Researcher: The target is maleylpyruvate isomerase from Rhodobacterales: MTERPTLFWISGSTPAWRVMLALTLKGVAFESRRLDTGEDENRQAQYLALNPKGQVPTPVWGDVVIRESLAILGWLDRAFPARPIWGQDAAEAASVWQDVALLIEDLHPHLSEVGLGLMRREVIPKEAITALEAETDAWCVRLEASNYLGGTAPMASDIWLYPALYWIGRGVALNANPPVSLTDFITSCPALAAWRARMAALPGVADTYPPHWRTS

The starting design is a 94-residue helical minibinder: MKKKKDKNYTRKEAKKLIKKVAEEYKDGDISGDEAVSKLEKILEKYPAEDEDEKNKIDAILEFFYYSSSEEYLSKKSASKLLKELFDKLYPDDE

Co-folded model of the target and the binder:
């Protein structure tokens, strides 16, 4: 009997969205278990037995229970080898890992500072906005030369970046008076806008969009 | 006769309940998870005309959902930032 993985997730979680994207792009059917944090499901004893931090994502597949989105992305190519997200050979794998590391180390701190500032309704330093824009532009230049960060197919680097850019948009939408430059920085880079549309057009990817964002 | 439970709060009732949740959280009487759960229930019966107050609650909820799953933000930092957000949006009375 073939058993599907179960994915525990929360709408709006970019780590969970990354894992859902990976499963979708790999064509892996899964049982979707959306948690309700308003009913404290992620803090109840039965869930804490699966994820002691009370966080998402948590895939469960038979006896395998995994936490931390980067570790889960690494595991997925071993568990489901078709349509690899870490490349086909050593050189491609090195390139994908390097890109993911740079996204985490160089882009994410600025994205987190700006996005949290938007949601907290703080005055965001212009330097933080400029740094986010400069890092994003560097990735846009990469996408002028290829359809995906992974080249001809999306890889873990594309999977990491896609939810991150939507999350900034959510922060703008919730802010009563957002910095004007943040509403347009994706469209000011046509290759990035085209890439995001290309990703959304892939089978199943548009359905991964956080459902609670659609009702706002 | 059975009392209906789907009636919305008045604006005054809702603001009083929200202020109580903020005070309980800031005093350490309830956790962030509990505060968020209480705010969500208040939103279910919230009067439609007070959009500004809804936006404050939505900002708290969205920050909590993000920070509870953000792998590169520690739970200690997330809890500190949540308390600061409550302090900013619902300051103590003088």
């Amino acid at each position: 009997m073939t058993e599907r993985p179960t994915l525990f997730w929360i709408s709006g979680s970019t780590p969970a969205w990354r894992v859902m994207l990976a499963l979708t792009l790999k064509g892996v059917a899964f049982e979707s278990r959306r948690l309700d944090t308003g009913e404290d499901e992620n803090r109840q004893a039965q869930y804490l037995a699966l994820n002691p931090k009370g966080q998402v994502p948590t895939p469960v597949w038979g006896d395998v229970v995994i936490r931390e989105s980067l570790a889960i992305l690494g595991w997925l190519d071993r568990a489901f080898p078709a349509r690899p997200i870490w490349g086909q050979d050593a050189a491609e794998a090195a390139s994908v890992w390097q890109d993911v590391a740079l996204l985490i180390e160089d882009l994410h701190p600025h994205l987190s500072e700006v996005g949290l500032g938007l949601m907290r309704r703080e005055v965001i330093p212009k330097e933080a906005i400029t740094a986010l824009e400069a890092e994003t532009d560097a990735w846009c230049v990469r996408l002028e030369a290829s359809n995906y960060l992974g080249g001809t197919a999306p890889m873990a680097s594309d999977i990491w970046l896609y939810p991150a850019l939507y999350w900034i948009g959510r922060g703008v939408a919730l802010n009563a008076n957002p910095p004007v430059s943040l509403t347009d920085f994706i469209t000011s880079c046509p290759a990035l806008a085209a890439w995001r549309a290309r990703m959304a057009a892939l089978p199943g990817v548009a359905d991964t969009y956080p459902p609670h964002w659609r009702t706002s | 006769m059975k009392k209906k439970k789907d009636k919305n709060y008045t604006r005054k009732e809702a603001k009083k309940l929200i202020k109580k949740v903020a005070e309980e959280y800031k005093d350490g009487d309830i956790s962030g998870d509990e505060a968020v759960s209480k705010l969500e229930k208040i939103l279910e019966k919230y009067p439609a005309e007070d959009e500004d107050e809804k936006n404050k609650i939505d900002a708290i909820l969205e920050f909590f959902y993000y920070s509870s799953s953000e792998e590169y933000l520690s739970k200690k930092s997330a809890s500190k930032l949540l308390k600061e957000l409550f302090d900013k949006l619902y300051p103590d009375d003088e």

How does it sit on the target?

Modeller: It has no reliably predicted position. Every structure and binding outcome we discuss comes from computation rather than experiment.

Researcher: What would you expect from the binder substitutions D33→I + A59→G + K88→V, in helices 2, 3 and 4?

Modeller: Expect weaker binding, likely. The binder still finds no settled position, so contacts cannot explain the drop. The start remains the working design.

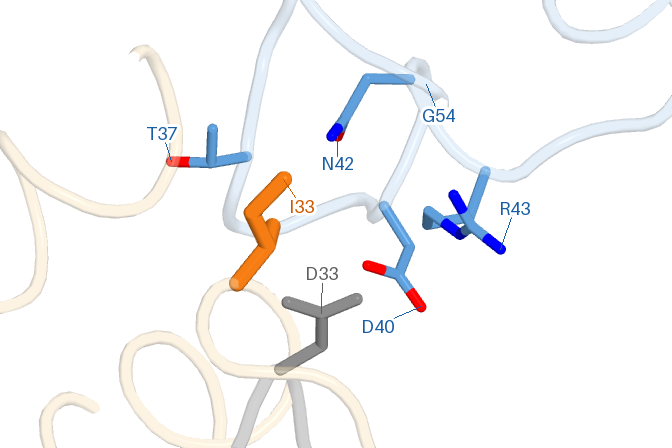
D33→I near target T37, D40 and R43, with old side chains gray, new ones orange and target residues blue. Throughout, dashed lines are the polar contacts of just the one model drawn; only those that persist from model to model count as bonds in the text.

Researcher: True or false: D33→L + N55→K, in helices 2 and 3, would boost affinity.

Modeller: True, predicted affinity goes up, and this becomes the working design. The binder now docks, with L33 against target I10, L35, Q44 and Y47, and K55 against target L174. Leucine plausibly suits that largely hydrophobic patch better than a charged aspartate, though either substitution could be responsible.

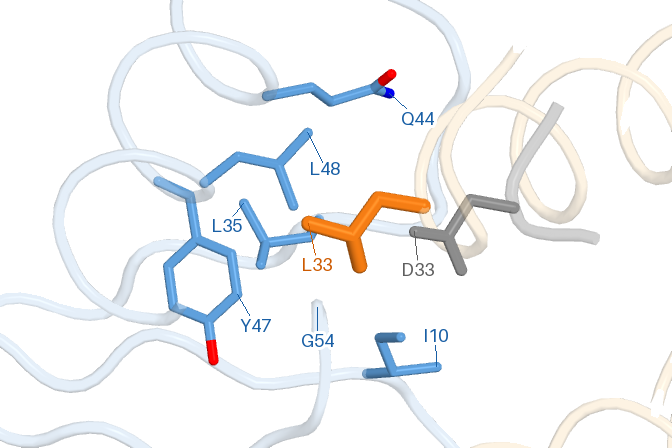
D33→L among target I10, L35, Q44 and Y47, with the old binder overlaid on the new pose.

Researcher: Binder G32 has no steady partner, and F63 rests on target L116. Would you expect G32→S + F63→V to loosen the hold?

Modeller: No, the predicted hold tightens, and both carry forward. S32 grazes target G54, V63 brushes target L116 and M119, and binder E62 leaves target L174. A smaller side chain may let helix 3 seat better, but these light contacts explain little.

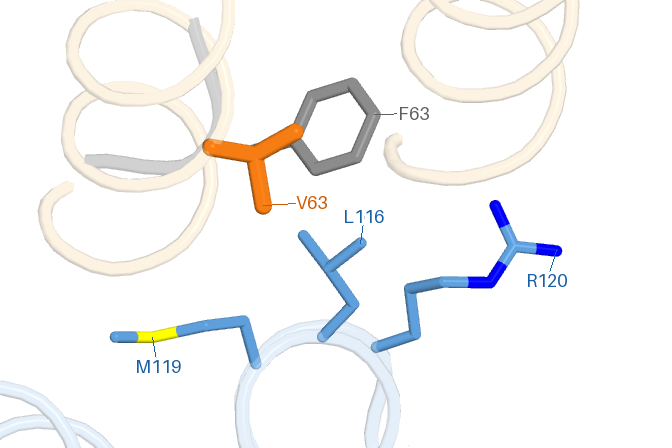
F63→V beside target L116, M119 and R120.

Researcher: What about S32→E + K56→Y + E70→N? Binder S32 grazes target G54, and K56 lies against the like-charged target R121. E70 touches target P15 and E68 and hydrogen-bonds to target S69.

Modeller: Expect weaker binding, likely, so we keep the working design. E32 gains a salt bridge to target R43 and Y56 rests on R121, but N70 retains only P15, and binder E71 loses its bridge to target R18. The losses around position 70 may outweigh the new charge pair.

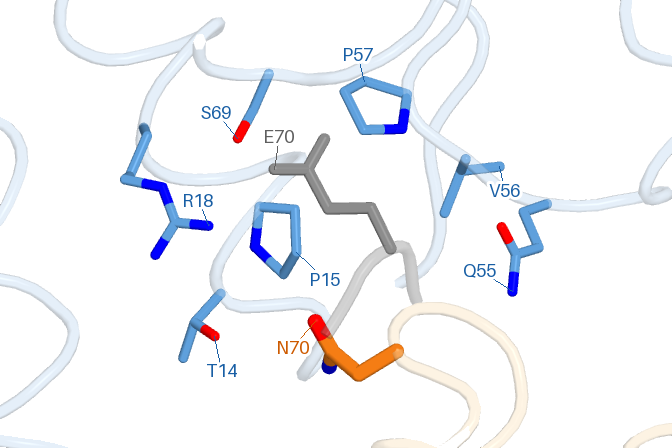
E70→N near target P15, R18 and S69.

Researcher: Binder Y65 rests on target I10 and H212, while E71 sits beside E70 on target P15 and pairs with target R18. True or false: Y65→L + E70→S + E71→H would boost affinity.

Modeller: False; predicted affinity falls sharply, and we discard them. No dependable docking remains. Removing both carboxylates near the positive R18 is a plausible cause, though nothing is isolated.

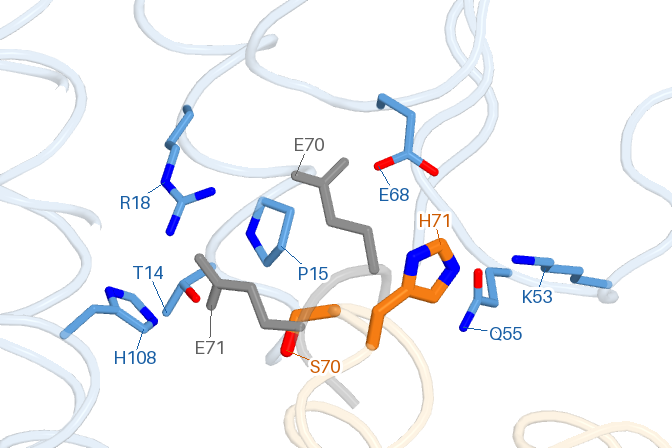
E70→S + E71→H near target P15 and R18, overlaid on the earlier pose.

Researcher: Would E71→H + Y72→R + L81→E loosen the hold? Binder E71 pairs with target R18, loop residue Y72 has no steady partner, and L81 in helix 4 leans on target R120.

Modeller: No, it is predicted to tighten, giving a new working design. H71 only brushes target S112 and L116, but R72 forms a salt bridge with target E68, and E81 with R120. Binder K88 also gains a hydrogen bond to R120's backbone. Matching those target charges probably more than repays E71's lost bridge.

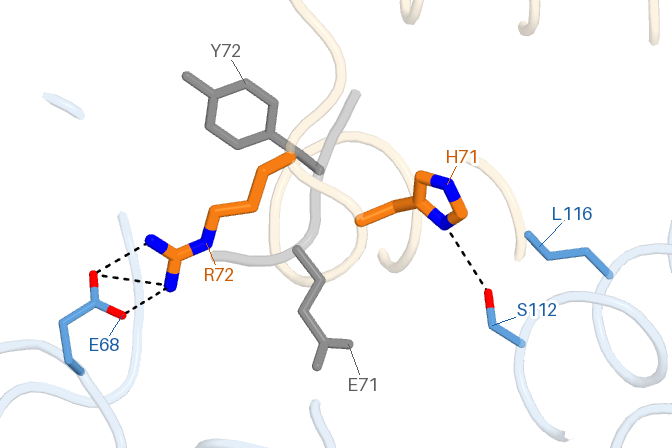
E71→H + Y72→R near target E68, S112 and L116, with the old binder overlaid on the new pose.

Researcher: Binder E34 contacts target L48, and L85 lies along target R120. What would you expect from E34→Q + L85→R?

Modeller: Expect much weaker binding, with no trustworthy placement, so neither stays. Arginine at 85 could repel R120 where leucine offers a neutral surface, although Q34 may contribute.

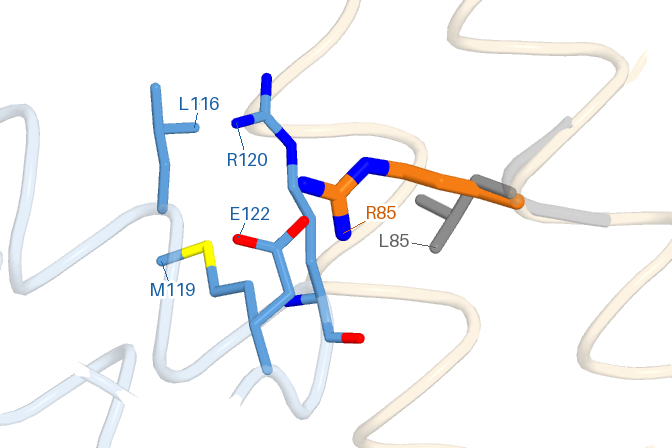
L85→R near target M119 and R120, overlaid on the earlier pose.

Researcher: True or false: K55→A + Y66→H would improve affinity. Binder K55 rests on target L174. Y66 hydrogen-bonds to target S112 and nestles against target L116 and W167.

Modeller: False; computed affinity goes down, and the working design stands. A55 merely grazes target R121 and L174, while H66 keeps L116 and W167 but loses S112. Both replacements are shorter and probably lack the reach.

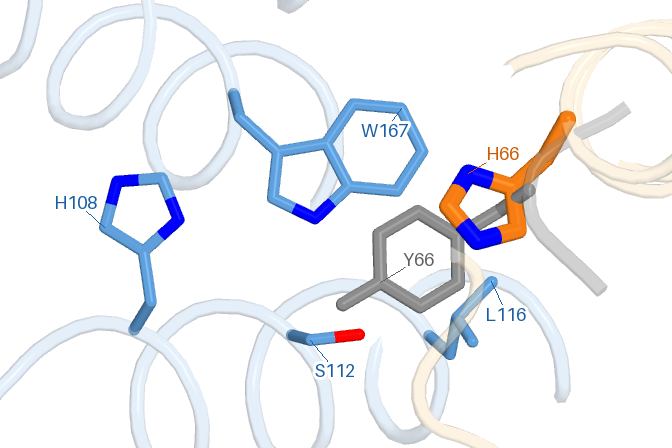
Y66→H beside target S112, L116 and W167.

Researcher: Binder K55 still meets target L174, V63 sits on target L116 and M119, and R72 pairs with target E68. Would K55→S + V63→L + R72→E loosen the hold?

Modeller: Yes, the modelled hold loosens greatly, so we drop them. S55 still touches L174, L63 trades L116 for target R120, and E72 has no steady partner. Reversing the charge that faced E68 is a likely contributor, and helix 4 also loses contacts with target R120 and R121.

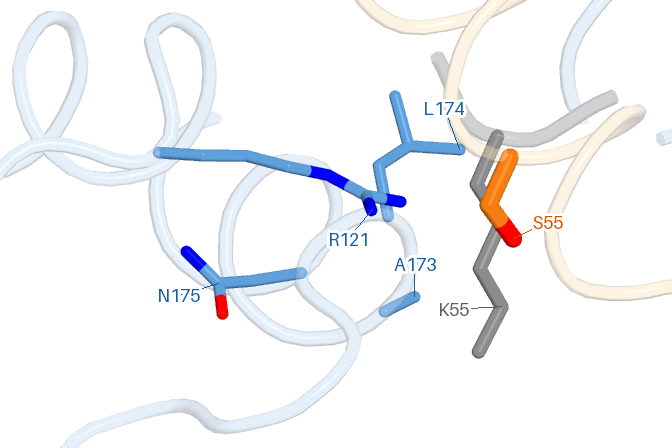
K55→S near target R121, A173 and L174.

Researcher: What would you expect from I18→L + I42→V + Y65→L? Binder I18 and I42, in helices 1 and 2, make no lasting target contact, and Y65 touches target I10.

Modeller: Expect stronger binding, probably, and all three join the working design. L65 fits against target I10, G12 and S13, while L18 and V42 stay off the interface. Leucine may suit that loop better than a bulky ring, though the other two could act through the fold. This also suggests L65 was not the main trouble when combined with S70 and H71.

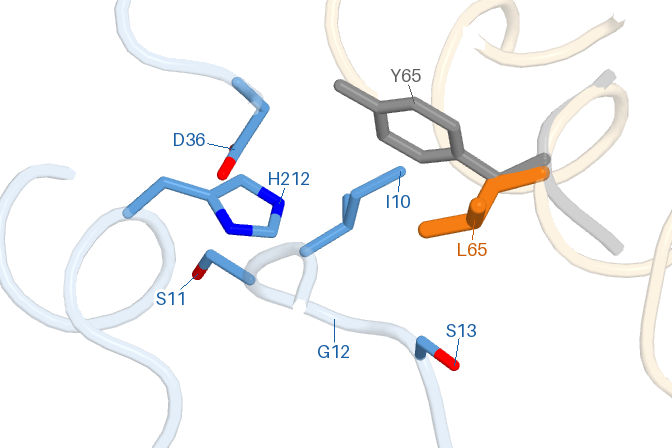
Y65→L against target I10, G12 and S13.

Researcher: Binder S67 brushes target L116, and K88 hydrogen-bonds to target R120's backbone. True or false: S67→Q + K88→I would boost affinity.

Modeller: False; predicted affinity declines, so neither is kept. Both new residues only skim R120, and isoleucine's side chain cannot donate a hydrogen bond. Binder E70 also loses its bond to target T14, which may add to the cost.

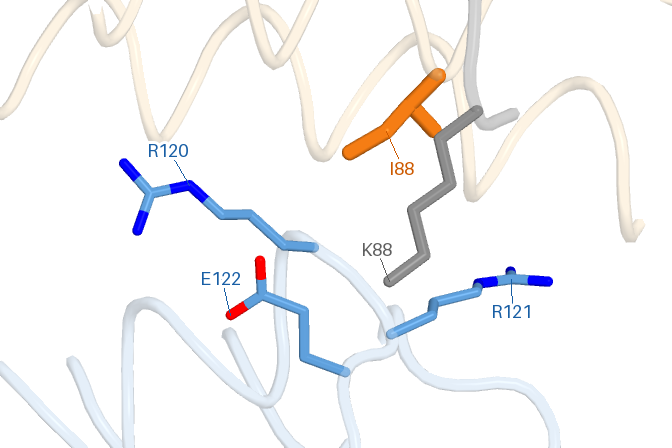
K88→I near target R120, R121 and E122.

Researcher: Would S37→R + E62→L loosen the hold? Binder S37 grazes target Q44. E62 touches target M119 and L174, pairs with target R170, and hydrogen-bonds to target H212 and W213.

Modeller: Yes, severely in the prediction, and the working design stays. The binder no longer docks convincingly. Leucine cannot replace E62's salt bridge or hydrogen bonds, which is the likelier cause, though the bulky R37 could also interfere.

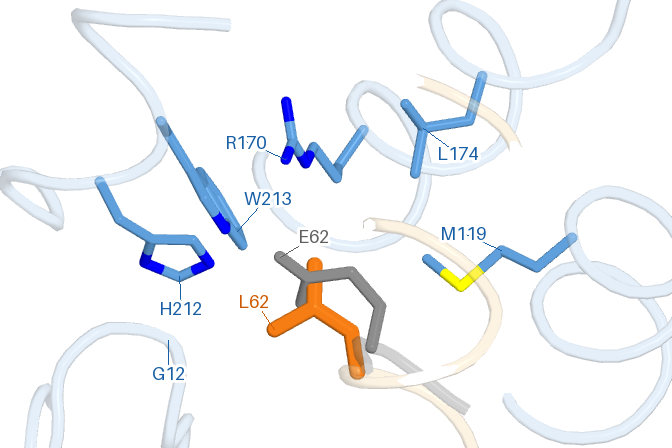
E62→L near target R170, H212 and W213, overlaid on the earlier pose.

Researcher: What about N8→I + S31→N + D87→E? Of these binder residues, only loop residue S31 meets the target, lightly, at L48, K53 and G54.

Modeller: Expect weaker binding, likely, and we pass over them. N31 settles on K53, while I8 and E87 have no steady partners. Farther off, binder E70 loses target T14 and binder H71 leaves target L116. The local contacts offer no clear explanation.

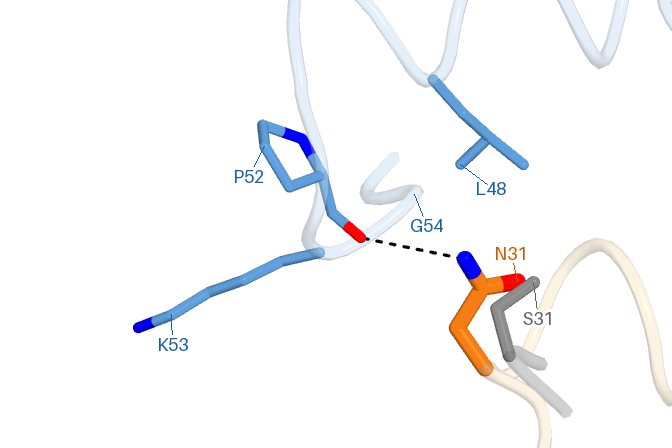
S31→N near target L48, K53 and G54.

Researcher: True or false: K41→M + E62→L + E81→R would boost affinity. Binder K41, E62 and E81 form salt bridges with target E41, R170 and R120, respectively.

Modeller: False; predicted affinity plunges, no reliable pose survives, and none carries forward. Each substitution removes a charge pair, and R81 would face another arginine. Both steps containing L62 lose the docking, which implicates it without isolating it.

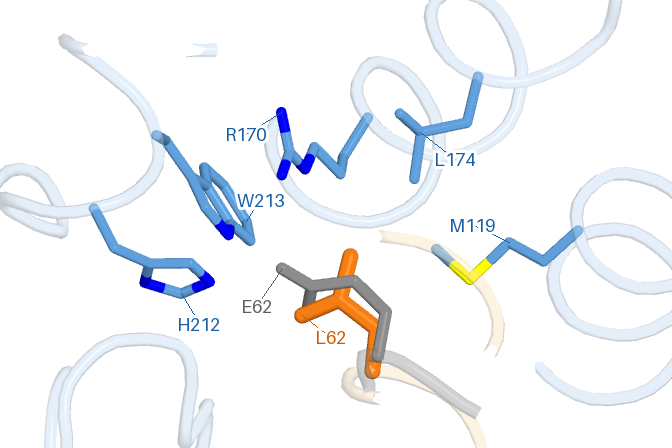
E62→L near target M119, R170 and W213, overlaid on the earlier pose.

Researcher: Binder E34 touches target L48, and L65 covers target I10, G12 and S13. Would E34→R + L65→E loosen the hold?

Modeller: Yes, it is predicted to loosen, so we keep the working design. R34 meets target Q44 instead, E65 only skims the loop, and binder K41 loses its salt bridge. A carboxylate is probably a poor match for that uncharged surface.

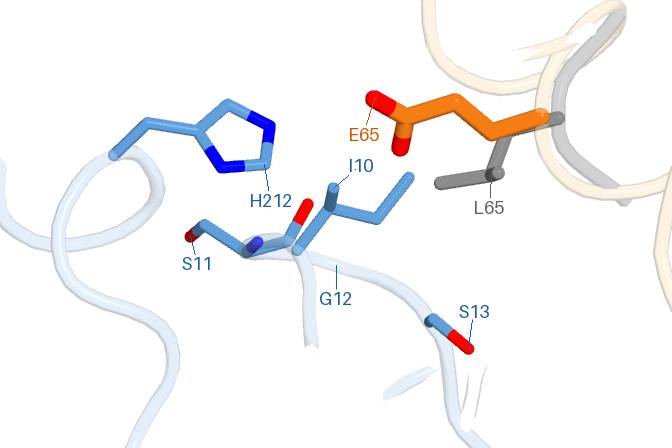
L65→E beside the target loop from I10 to S13.

Researcher: What would you expect from E34→D + E40→K + L65→R? Binder E34 and L65 sit as before, and E40 lies close to the like-charged target D36.

Modeller: Expect far weaker binding, so these are discarded. D34 touches target Q44, and K40 pairs with D36 but approaches the positive target R34. R65 hydrogen-bonds to target H212 and the backbone of target S11. However, the binder shifts, and its Y66, E70 and H71 lose target S112, T14 and L116, respectively. The new bonds seem to come at the expense of helix 3's seating.

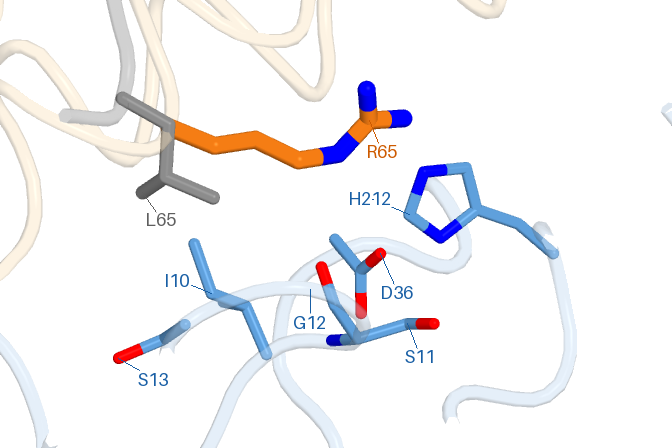
L65→R near target I10, S11 and H212.

Researcher: Binder K54 grazes target T215 and S216, while K55 rests on target L174 and now hydrogen-bonds to target A173's backbone. True or false: K54→G + K55→R would boost affinity.

Modeller: False; modelled affinity goes down, and both lysines stay. G54 loses contact, and R55 keeps L174 but gives up the hydrogen bond and nears the positive target R121. Repulsion could matter, as could glycine's tendency to destabilize helices.

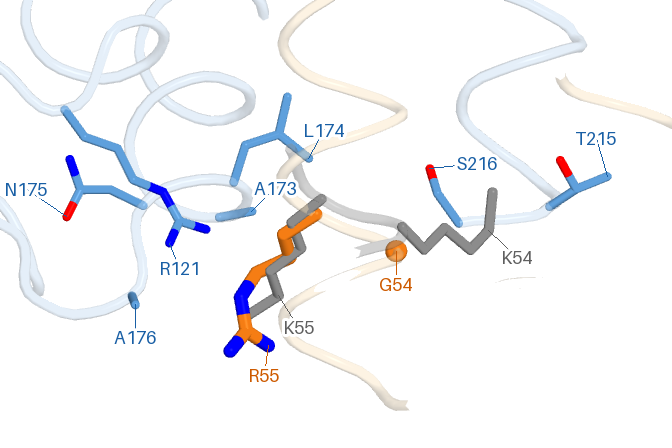
K54→G + K55→R near target R121, A173, L174 and T215.

Researcher: Would K41→Q + V63→W + Y66→M loosen the hold? Binder K41 pairs with target E41, V63 sits on target L116 and M119, and Y66 engages target S112, L116 and W167.

Modeller: Yes, the predicted hold loosens drastically, leaving no credible placement, and we keep none. Glutamine lacks the charge, methionine lacks the ring and hydroxyl, and tryptophan may crowd position 63. Their separate effects are unknown.

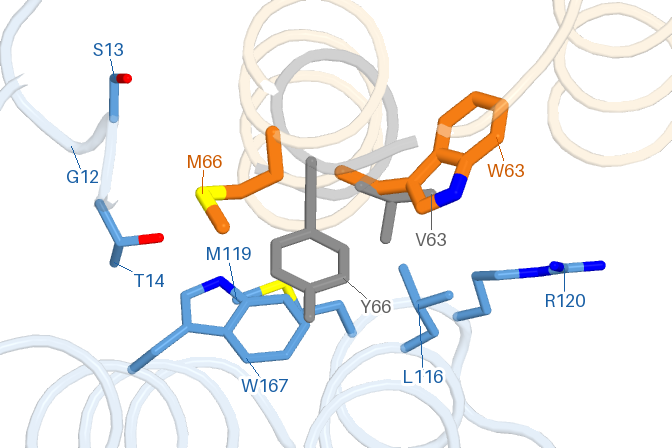
V63→W + Y66→M near target L116, M119 and W167.

Researcher: Which design comes out best overall?

Modeller: The working design, which has a confident interface and is predicted to bind far better than the start. It carries I18→L + G32→S + D33→L + I42→V + N55→K + F63→V + Y65→L + E71→H + Y72→R + L81→E: MKKKKDKNYTRKEAKKLLKKVAEEYKDGDISSLEAVSKLEKVLEKYPAEDEDEKKKIDAILEVFLYSSSEHRLSKKSASKELKELFDKLYPDDE

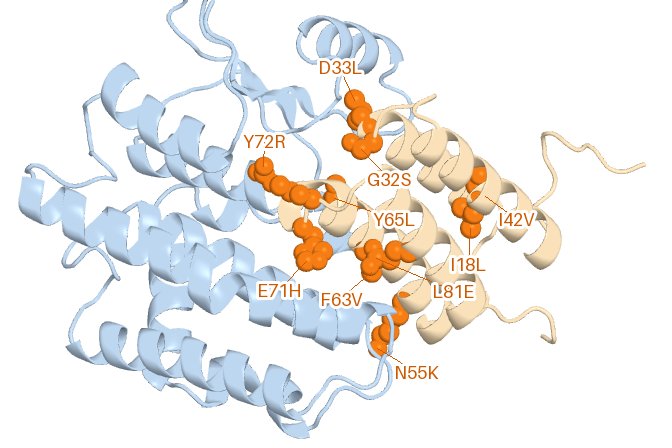
The final complex, with the target pale blue, the binder pale orange and side chains that differ from the start as orange spheres.

Researcher: So what does this target want from a binder?

Modeller: The substitutions came in groups, so individual roles are inferred. The predictions favor a central helix 3, with glutamate at 62 for target R170, H212 and W213, and tyrosine at 66 for target S112, L116 and W167. Glutamate at 70 meets target T14, R18 and H108. Compact hydrophobic side chains suit the nonpolar patches: leucine at 33 and 65 around target I10, and valine at 63 on target L116 and M119.

Around that core, they favor complementary charges, with binder K41 facing target E41, D52 facing R121, D58 facing R170, R72 facing E68 and E81 facing R120. Binder K55 and K88 bond to the target's backbone, and L85 supports target R120.

They disfavor removing the carboxylates at 62 and 70, larger side chains at 63, charges at 65, and positive residues at 81 or 85. A new salt bridge is unlikely to help if it unseats helix 3.